# Side-chain substitutions in an antibody Fv modelled against a mannose-specific lectin-like protein

The target is a mannose-specific lectin-like protein from Percomorphaceae, or possibly one domain of it.

Target sequence: MSRNFLSKNDELRRGDYLVSNNKQYKAIFQDDGNFVIYGWKPLWASDTYGSDAVRLCMQADCNLVMYNNCNTPRWSTNSYGPLANMCRLQLTNDGKLVVNKECEEIWSPEKSKGMK

Starting Fv, numbered sequentially along its heavy (H:) and light (L:) chains: VH: EVQLVESGGNLVQPGGSLRLSCEVSGFTISGYYMSWVRQAPGQGLEWLSIIRISGRTYYAESVKDRFTISRPDSKNTLYLQMNSLRAEDTGTYFCARGGNPELGGMDVWGQGTTVTVSS VL: DIQMTQSPSSLSASVGDRVTITCQASQDIMMFLNWYQQKPGKAPKLLIYGASNLQTGVSSKFSGSGSGTHFTLTISSLQPEDIATYYCQQTFDIIYSFGGGTKVEIK

Co-folded model of the target and the binder:
């Protein structure tokens, strides 16, 4: 399976990552709790270092949410809505991270840093 | 006071098995990535295996399915179980702390233990 | 597997010389490269991580640069205690790999 996306109801745990199909970009949910896109340098971060979040979940409401061990949310894209047939977090070959609902982009880092 | 001490290196015949230990002091092993790295006589470093903080394990293709990394709870010790040993497995084996890419490299190493595989 | 090629394989330089060692990756590894020093009979010691970040407690005479596929380690003023073999390591893929090493000697 391609490692450039996270499907609905899947999650990244600390240390897990996505790599763009051209292998030039990497988005890591780090062991320090930060979620960071790397290319030739760090390009974007959720700025959640030091949090107790342990899972980054692509939810069926198309919200991307970090949770701790007690299922308390610590950060999200704030992109929730009605349940969807397809929600996907994707790291593109341009080094962009996007949340897509069906065929429509509903979040990217240019739109917001996310919400703690 | 942070220290890693490898042991268990020995002379073993091809096809044999050996278990290496890395006793850790000065920190809790489960809070760090831990790796095994080997060095054949007169050769360079070869990374073999890593165990993440989560407990997930990864292996170099050369040792996959023959070697098993583990860190049992309450022992503060890293292990490498080596099965189906071959002559090319001869070398000095190091354990090392750290090495998760975004937070740093392998910052503490043991002194190594020597494994010789020969008939 | 990502292949790491170091050059030169060995070099000799005088005390006080500026020494540059290179490391080339078989694919783009971004900034996920570390440098290690290994003195004869000793374990490796981390010098540089993330291509250019100096490890705590390491002399500032060591510096790293580069990204993508081409990386350098520089020793600004070579001293006798710097006689060692130097290794690069990629950590872009979880299947890590080291370069072949560069042996540095004083002539």
């Amino acid at each position: 399976m391609s490692r450039n996306f996270l499907s609905k109801n899947d999650e990244l745990r600390r240390g897990d990552y996505l790599v763009s199909n051209n292998k030039q970009y990497k988005a890591i949910f780090q062991d320090d709790g930060n979620f960071v896109i790397y290319g030739w340098k760090p390009l974007w971060a959720s700025d959640t270092y030091g949090s107790d979040a342990v899972r980054l979940c692509m939810q069926a409401d198309c919200n991307l949410v970090m949770y701790n061990n007690c299922n308390t949310p610590r950060w999200s894209t704030n992109s929730y809505g009605p349940l969807a047939n397809m929600c996907r977090l994707q790291l593109t070959n341009d080094g962009k991270l996007v949340v897509n609902k069906e065929c429509e982009e509903i979040w990217s880092p240019e739109k917001s840093k996310g919400m703690k | 006071e942070v220290q890693l001490v490898e042991s268990g290196g020995n002379l073993v015949q091809p096809g044999g098995s050996l278990r290496l230990s890395c006793e850790v002091s000065g920190f809790t092993i489960s809070g760090y990535y831990m790796s095994w790295v080997r060095q054949a006589p007169g050769q360079g470093l070869e990374w073999l295996s890593i165990i993440r903080i989560s407990g997930r394990t990864y292996y170099a293709e050369s040792v996959k399915d023959r070697f098993t990394i583990s860190r049992p709870d309450s022992k503060n010790t890293l292990y490498l179980q080596m099965n189906s040993l071959r002559a090319e497995d001869t070398g000095t084996y190091f354990c090392a702390r750290g090495g998760n890419p975004e937070l740093g490299g392998m910052d503490v190493w043991g002194q190594g233990t020597t494994v010789t595989v020969s008939s | 597997d990502i292949q790491m090629t170091q050059s030169p394989s060995s070099l000799s330089a005088s005390v006080g010389d500026r020494v540059t060692i290179t490391c080339q990756a078989s694919q783009d590894i971004m900034m996920f490269l570390n440098w290690y020093q290994q003195k004869p009979g000793k374990a490796p010691k981390l010098l540089i991580y993330g291509a250019s970040n100096l490890q705590t407690g390491v002399s500032s005479k060591f510096s790293g640069s580069g990204s993508g596929t081409h990386f350098t380690l520089t020793i600004s003023s070579l001293q006798p205690e710097d006689i060692a073999t130097y290794y690069c390591q990629q950590t872009f893929d979880i299947i890590y790999s080291f370069g072949g090493g560069t042996k540095v000697e004083i002539k």

Nothing here has been assayed, and every structure and effect on binding is a model's prediction.

## 1. Position L:94

The first candidate substitutes I to N at position L:94, in CDR-L3, where the isoleucine only grazes target Y17. Compared with the starting design, it is predicted to bind more tightly and becomes the reference.

The asparagine lightly touches target G15 and Y17, and a polar group may suit this marginal site. The larger changes lie elsewhere: H:R52 leaves target G15 for a salt bridge with D31, H:R56 hydrogen-bonds to the target R14 backbone, and H:L103 loses target D32.

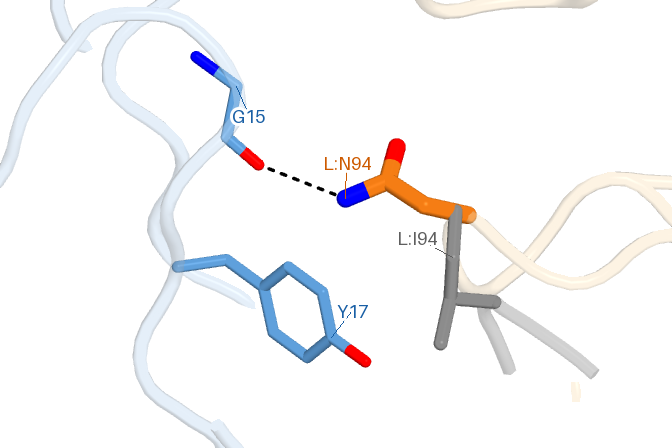
I to N at position L:94 near target G15 and Y17, with the old side chain gray, the new one orange and target residues blue. Dashes in these pictures mark polar contacts in a single prediction; only those that persist from model to model count as bonds in the text.

## 2. Position L:28

The substitution D to E at position L:28 lengthens a CDR-L1 acid that brushes target loop residues K23 and Q24. Predicted binding rises, and the glutamate is carried forward with L:N94.

The contacts remain faint and do not explain the gain, although a longer side chain could bring its negative charge nearer target K23.

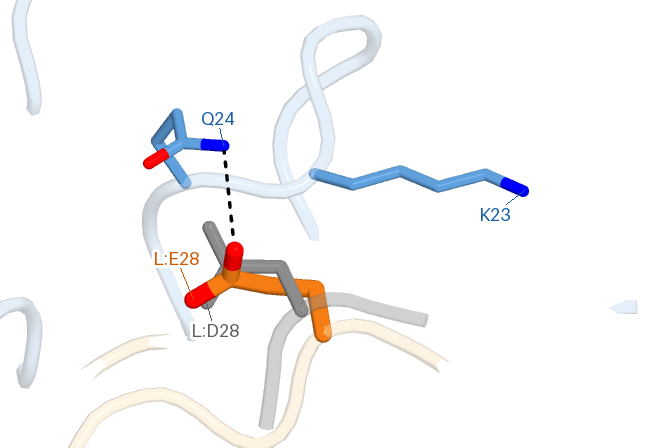
D to E at position L:28, with target K23 and Q24.

## 3. Position L:93

The substitution D to N at position L:93 neutralizes a CDR-L3 residue in faint contact with target Y17 and K26. It is classed as neutral for predicted affinity, and the reference stands.

The asparagine keeps the same light contacts, while L:M31 packs against target Y38. The charge here appears dispensable, despite the nearby lysine.

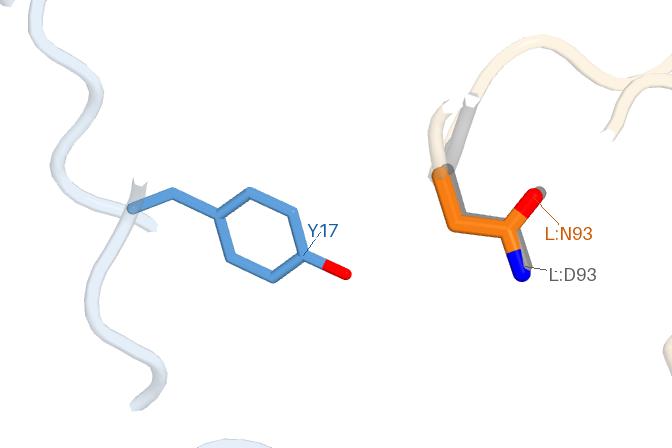
D to N at position L:93, with target Y17.

## 4. Position L:93

The substitution D to E at position L:93 keeps the charge but extends the side chain skirting target Y17 and K26. Predicted binding is equivalent to that of the reference, which is retained.

The glutamate grazes only Y17. Since neither length nor charge matters much, this position probably contributes little.

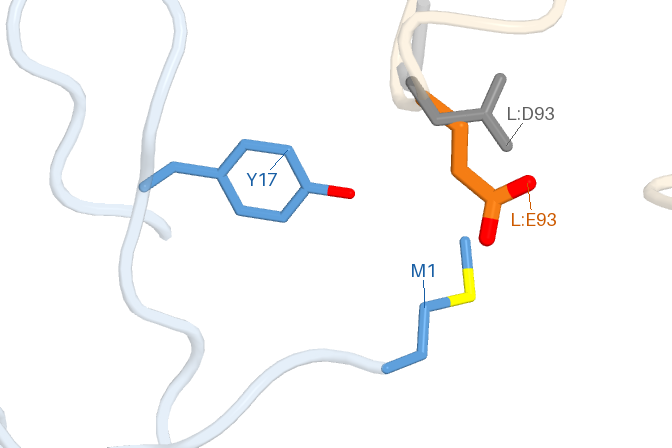
D to E at position L:93, with target M1 and Y17.

## 5. Position H:52

The substitution R to Y at position H:52, in CDR-H2, removes an arginine that packs against target D31 and forms a salt bridge with it. Predicted binding drops, so the arginine stays.

The tyrosine still rests on D31 but cannot pair with its charge. New hydrogen bonds from H:S54 to D31 apparently do not compensate, and L:M30 also loses target G39.

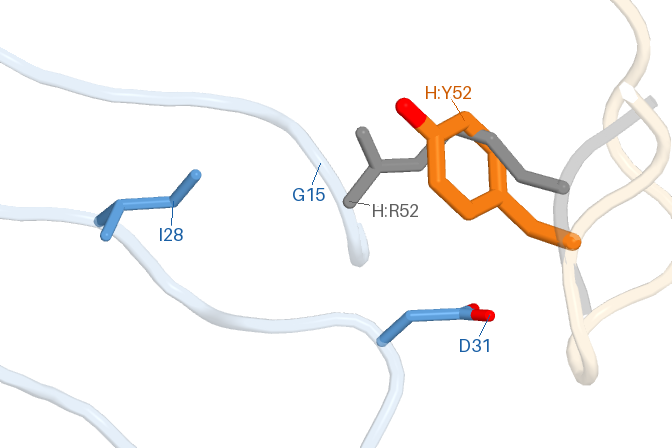
R to Y at position H:52, with target G15, I28 and D31.

## 6. Position H:102

The substitution E to D at position H:102 shortens a CDR-H3 residue lying against target strand residues I28, Q30 and Y38. The change is neutral for predicted affinity and is not adopted.

The aspartate only just reaches Q30. Losing that packing without penalty suggests that the glutamate gains little overall from covering this largely nonpolar patch.

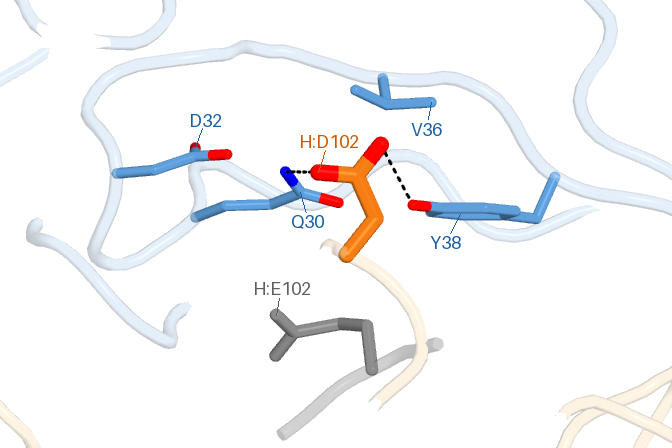
E to D at position H:102, with the old binder laid onto the new pose and target Q30, D32, V36 and Y38 drawn.

## 7. Position L:30

The substitution M to I at position L:30 alters a CDR-L1 residue seated against target Q24, Y25, K26 and G39. It produces equivalent predicted binding, leaving the reference unchanged.

The isoleucine keeps these partners, so a branched aliphatic chain of similar size seems to fit. Nearby, L:M31 trades target K41 and P42 for Y38, and L:F92 gains target V19.

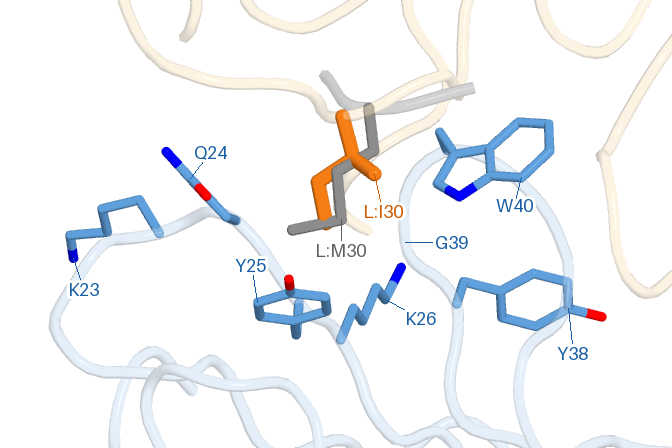
M to I at position L:30, with target K23 to K26 and Y38 to W40.

## 8. Position H:52

The substitution R to K at position H:52 exchanges the arginine paired with target D31 for another basic residue. Predicted binding stays level, and the reference is kept.

The lysine scarcely touches D31 and forms no salt bridge. A positive charge near this acidic loop may therefore matter more than the precise pairing.

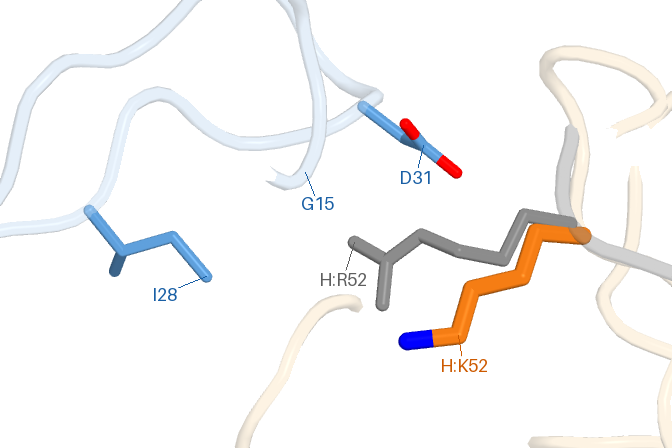
R to K at position H:52, with target G15, I28 and D31.

## 9. Positions H:53 and L:28

This candidate combines I to F at position H:53 with E to D at position L:28. The CDR-H2 isoleucine packs on target D31 and makes a backbone hydrogen bond to it, while the glutamate brushes target K23 and Q24. The pair is predicted to reduce affinity sharply and is discarded.

The phenylalanine keeps the packing but loses the hydrogen bond, and the aspartate's contacts stay faint. Reversing candidate 2 probably costs something, but the phenylalanine's share cannot be separated.

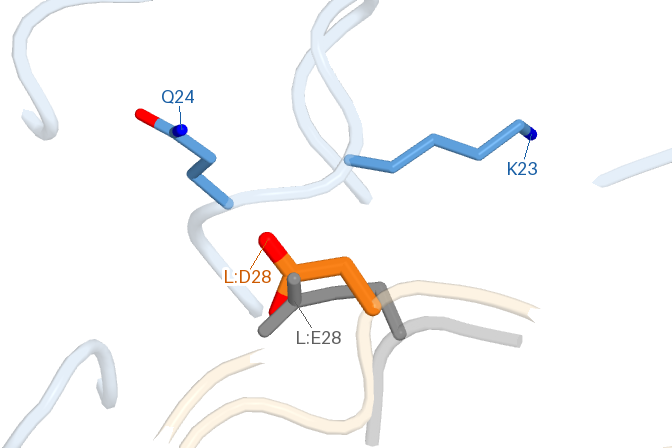
E to D at position L:28, with target K23 and Q24.

## 10. Positions H:52 and L:92

Here R to S at position H:52 accompanies F to L at position L:92. The arginine pairs with target D31, and the CDR-L3 phenylalanine meets target K26 through packing and a backbone hydrogen bond. Together they give predicted binding equivalent to the reference, and neither is adopted.

The serine has no lasting target contact, and the leucine keeps only the hydrogen bond. New contacts may offset these losses: L:E28 with target Q24, L:M31 with Y38, and a hydrogen bond from L:D93 to Y17.

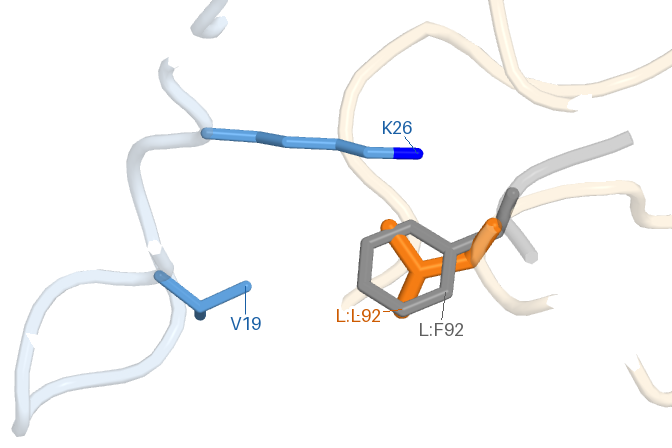
F to L at position L:92, with target V19 and K26.

## 11. Position L:31

The substitution M to N at position L:31 replaces a CDR-L1 side chain lying across target loop residues W40, K41 and P42. Predicted binding drops, and the methionine is retained.

The asparagine exchanges that packing for a hydrogen bond to the W40 backbone. The loop's rings and lysine stem seem to favor nonpolar cover, and gains at L:M30, L:F92 and L:D93 do not make up the difference.

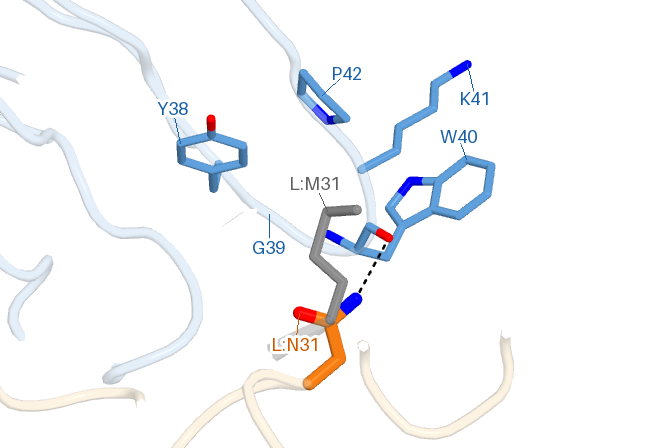
M to N at position L:31, with target Y38 to P42.

## 12. Position H:52

The substitution R to S at position H:52 now removes the salt-bridge partner of target D31 with no accompanying change. It is classed as reducing predicted affinity and is set aside.

The serine again makes no stable contact, and H:R56, H:L103 and L:F92 lose interactions with target R14, Y38 and K26, respectively. Comparison with candidate 10 suggests that L:L92 compensates for the missing arginine, although the leucine is untested alone.

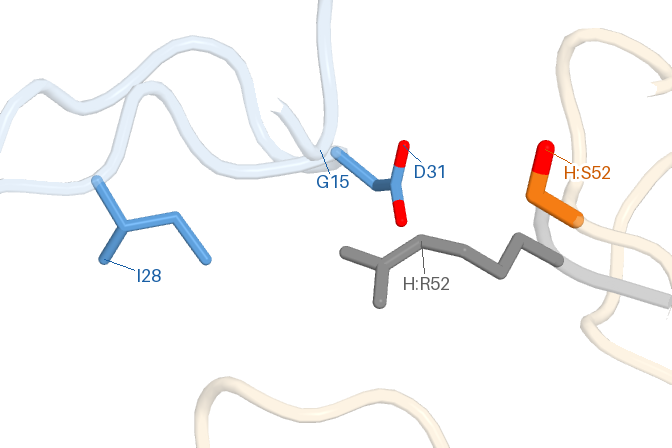
R to S at position H:52, with target G15, I28 and D31.

## 13. Position H:52

The substitution R to G at position H:52 deletes the side chain that engages target D31. It produces looser predicted binding, so the reference holds.

The glycine hardly meets D31. H:S54 gains hydrogen bonds there, but H:I53 loses its packing and H:R56 its salt bridge to target D16. Every uncharged replacement tried alone fares worse, consistent with a preference for positive charge.

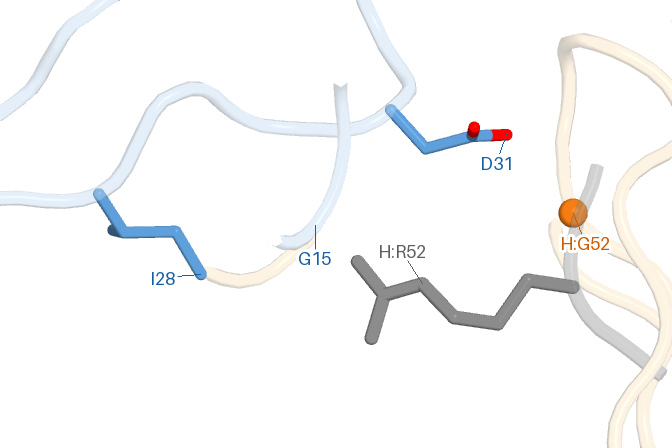
R to G at position H:52, with target G15, I28 and D31.

## 14. Positions H:102 and L:31

This candidate joins E to G at position H:102 with M to I at position L:31. The glutamate lies on target I28, Q30 and Y38, and the methionine on target W40, K41 and P42. Predicted binding rises, and both substitutions enter the reference.

The glycine only skims Q30 and Y38, while the isoleucine covers Y38, W40 and K41. Removing an acid near target D31 and extending nonpolar cover to Y38 are both plausible benefits, but neither is isolated.

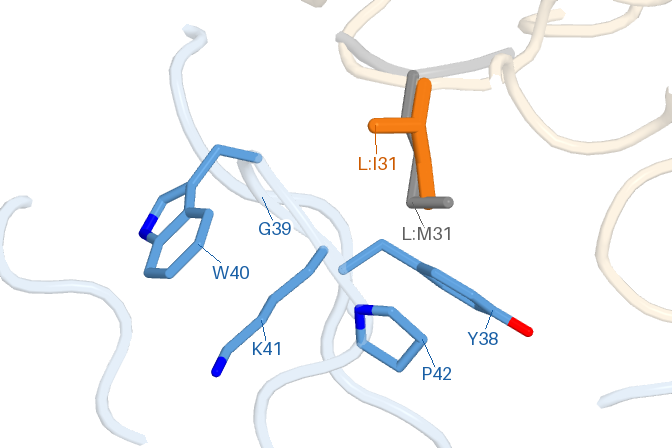
M to I at position L:31, with target Y38 to P42.

## 15. Positions H:102 and L:28

Here G to E at position H:102 accompanies E to D at position L:28. The glycine lightly touches target Q30 and Y38, as the light-chain glutamate does K23 and Q24. The combination greatly reduces predicted affinity and is not carried forward.

H:E102 regains its packing on target I28, Q30 and Y38, H:P101 loses target D32, and L:D28 remains peripheral. More packing thus need not help. Both sharply weaker pairs contain L:D28, which implicates it without clearing its partners.

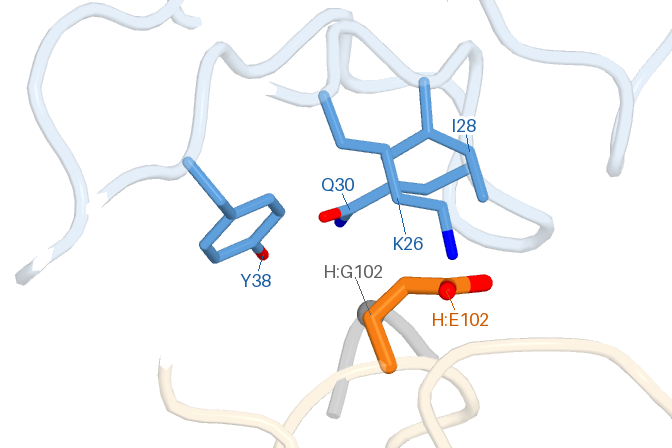
G to E at position H:102, with target K26, I28, Q30 and Y38.

## 16. Position L:30

The substitution M to F at position L:30 places a ring where the methionine fits against target Q24, Y25, K26 and G39. It produces much looser predicted binding, and the reference is unchanged.

The phenylalanine keeps Q24 through K26 but shifts from G39 toward K23, while H:Y33 gains packing on target D31. Because isoleucine is tolerated, the ring's bulk and rigidity are the likely difficulty.

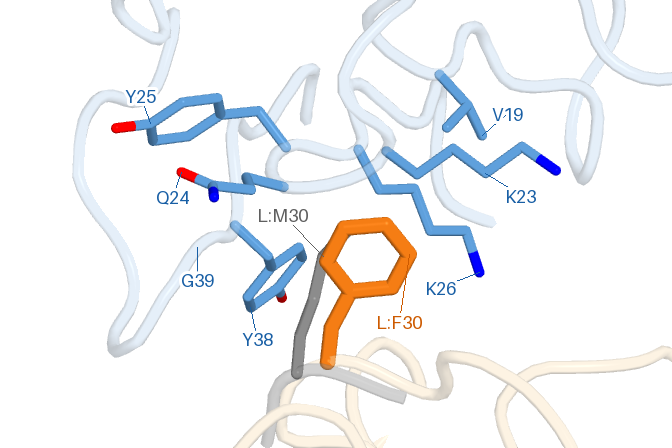
M to F at position L:30, with target V19, K23 to K26, Y38 and G39.

## 17. Position H:33

The substitution Y to P at position H:33 changes a CDR-H1 tyrosine that only grazes target D31 in the reference. Predicted binding rises, and this candidate becomes the reference.

The proline packs against D31. Its compact ring may allow a closer approach, or it may stiffen the binder's loop.

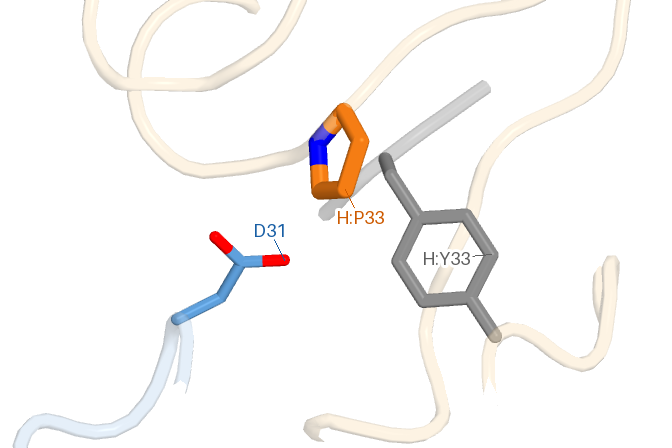
Y to P at position H:33, with target D31.

## The resulting design

Candidate 17 is the best overall, carrying H:P33, H:G102, L:E28, L:I31 and L:N94. It is predicted to bind far better than the starting design, with a confidently modelled interface.

Final Fv: VH: EVQLVESGGNLVQPGGSLRLSCEVSGFTISGYPMSWVRQAPGQGLEWLSIIRISGRTYYAESVKDRFTISRPDSKNTLYLQMNSLRAEDTGTYFCARGGNPGLGGMDVWGQGTTVTVSS VL: DIQMTQSPSSLSASVGDRVTITCQASQEIMIFLNWYQQKPGKAPKLLIYGASNLQTGVSSKFSGSGSGTHFTLTISSLQPEDIATYYCQQTFDNIYSFGGGTKVEIK

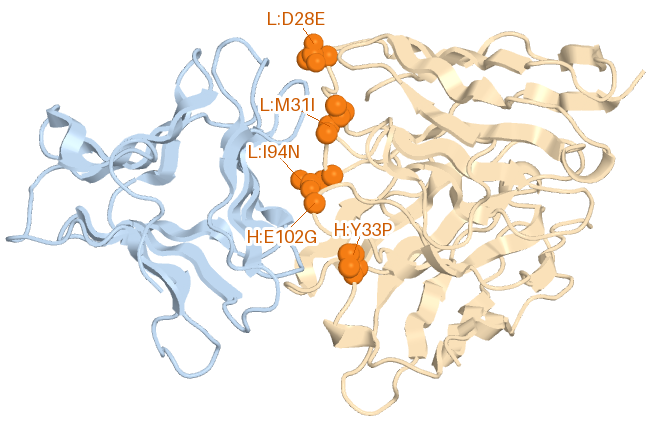
The final complex, with the target pale blue, the binder pale orange and side chains that differ from the start as orange spheres.

## What the predictions favor

Around target D31, the predictions favor a basic residue at H:52, with H:P33 and H:I53 packed alongside. H:R56 forms a salt bridge with target D16, despite lying near the like charge of target R13, and H:P101 rests on target D32. Glycine suits H:102, at least together with L:I31.

Target Q24 to K26 and Y38 to K41 favor nonpolar cover: methionine or isoleucine at L:30, and an aliphatic chain at L:31. L:F32, L:F92 and H:L103 complete the packing over target V19, K26 and Y38, with L:F92 also making a backbone hydrogen bond to K26. At the margins, glutamate is preferred at L:28 and asparagine at L:94, while L:93 accepts D, N or E.

The predictions argue against an uncharged H:52 without a compensating change, phenylalanine at L:30, asparagine at L:31 and aspartate at L:28. H:F53 remains suspect, but appears only alongside that aspartate.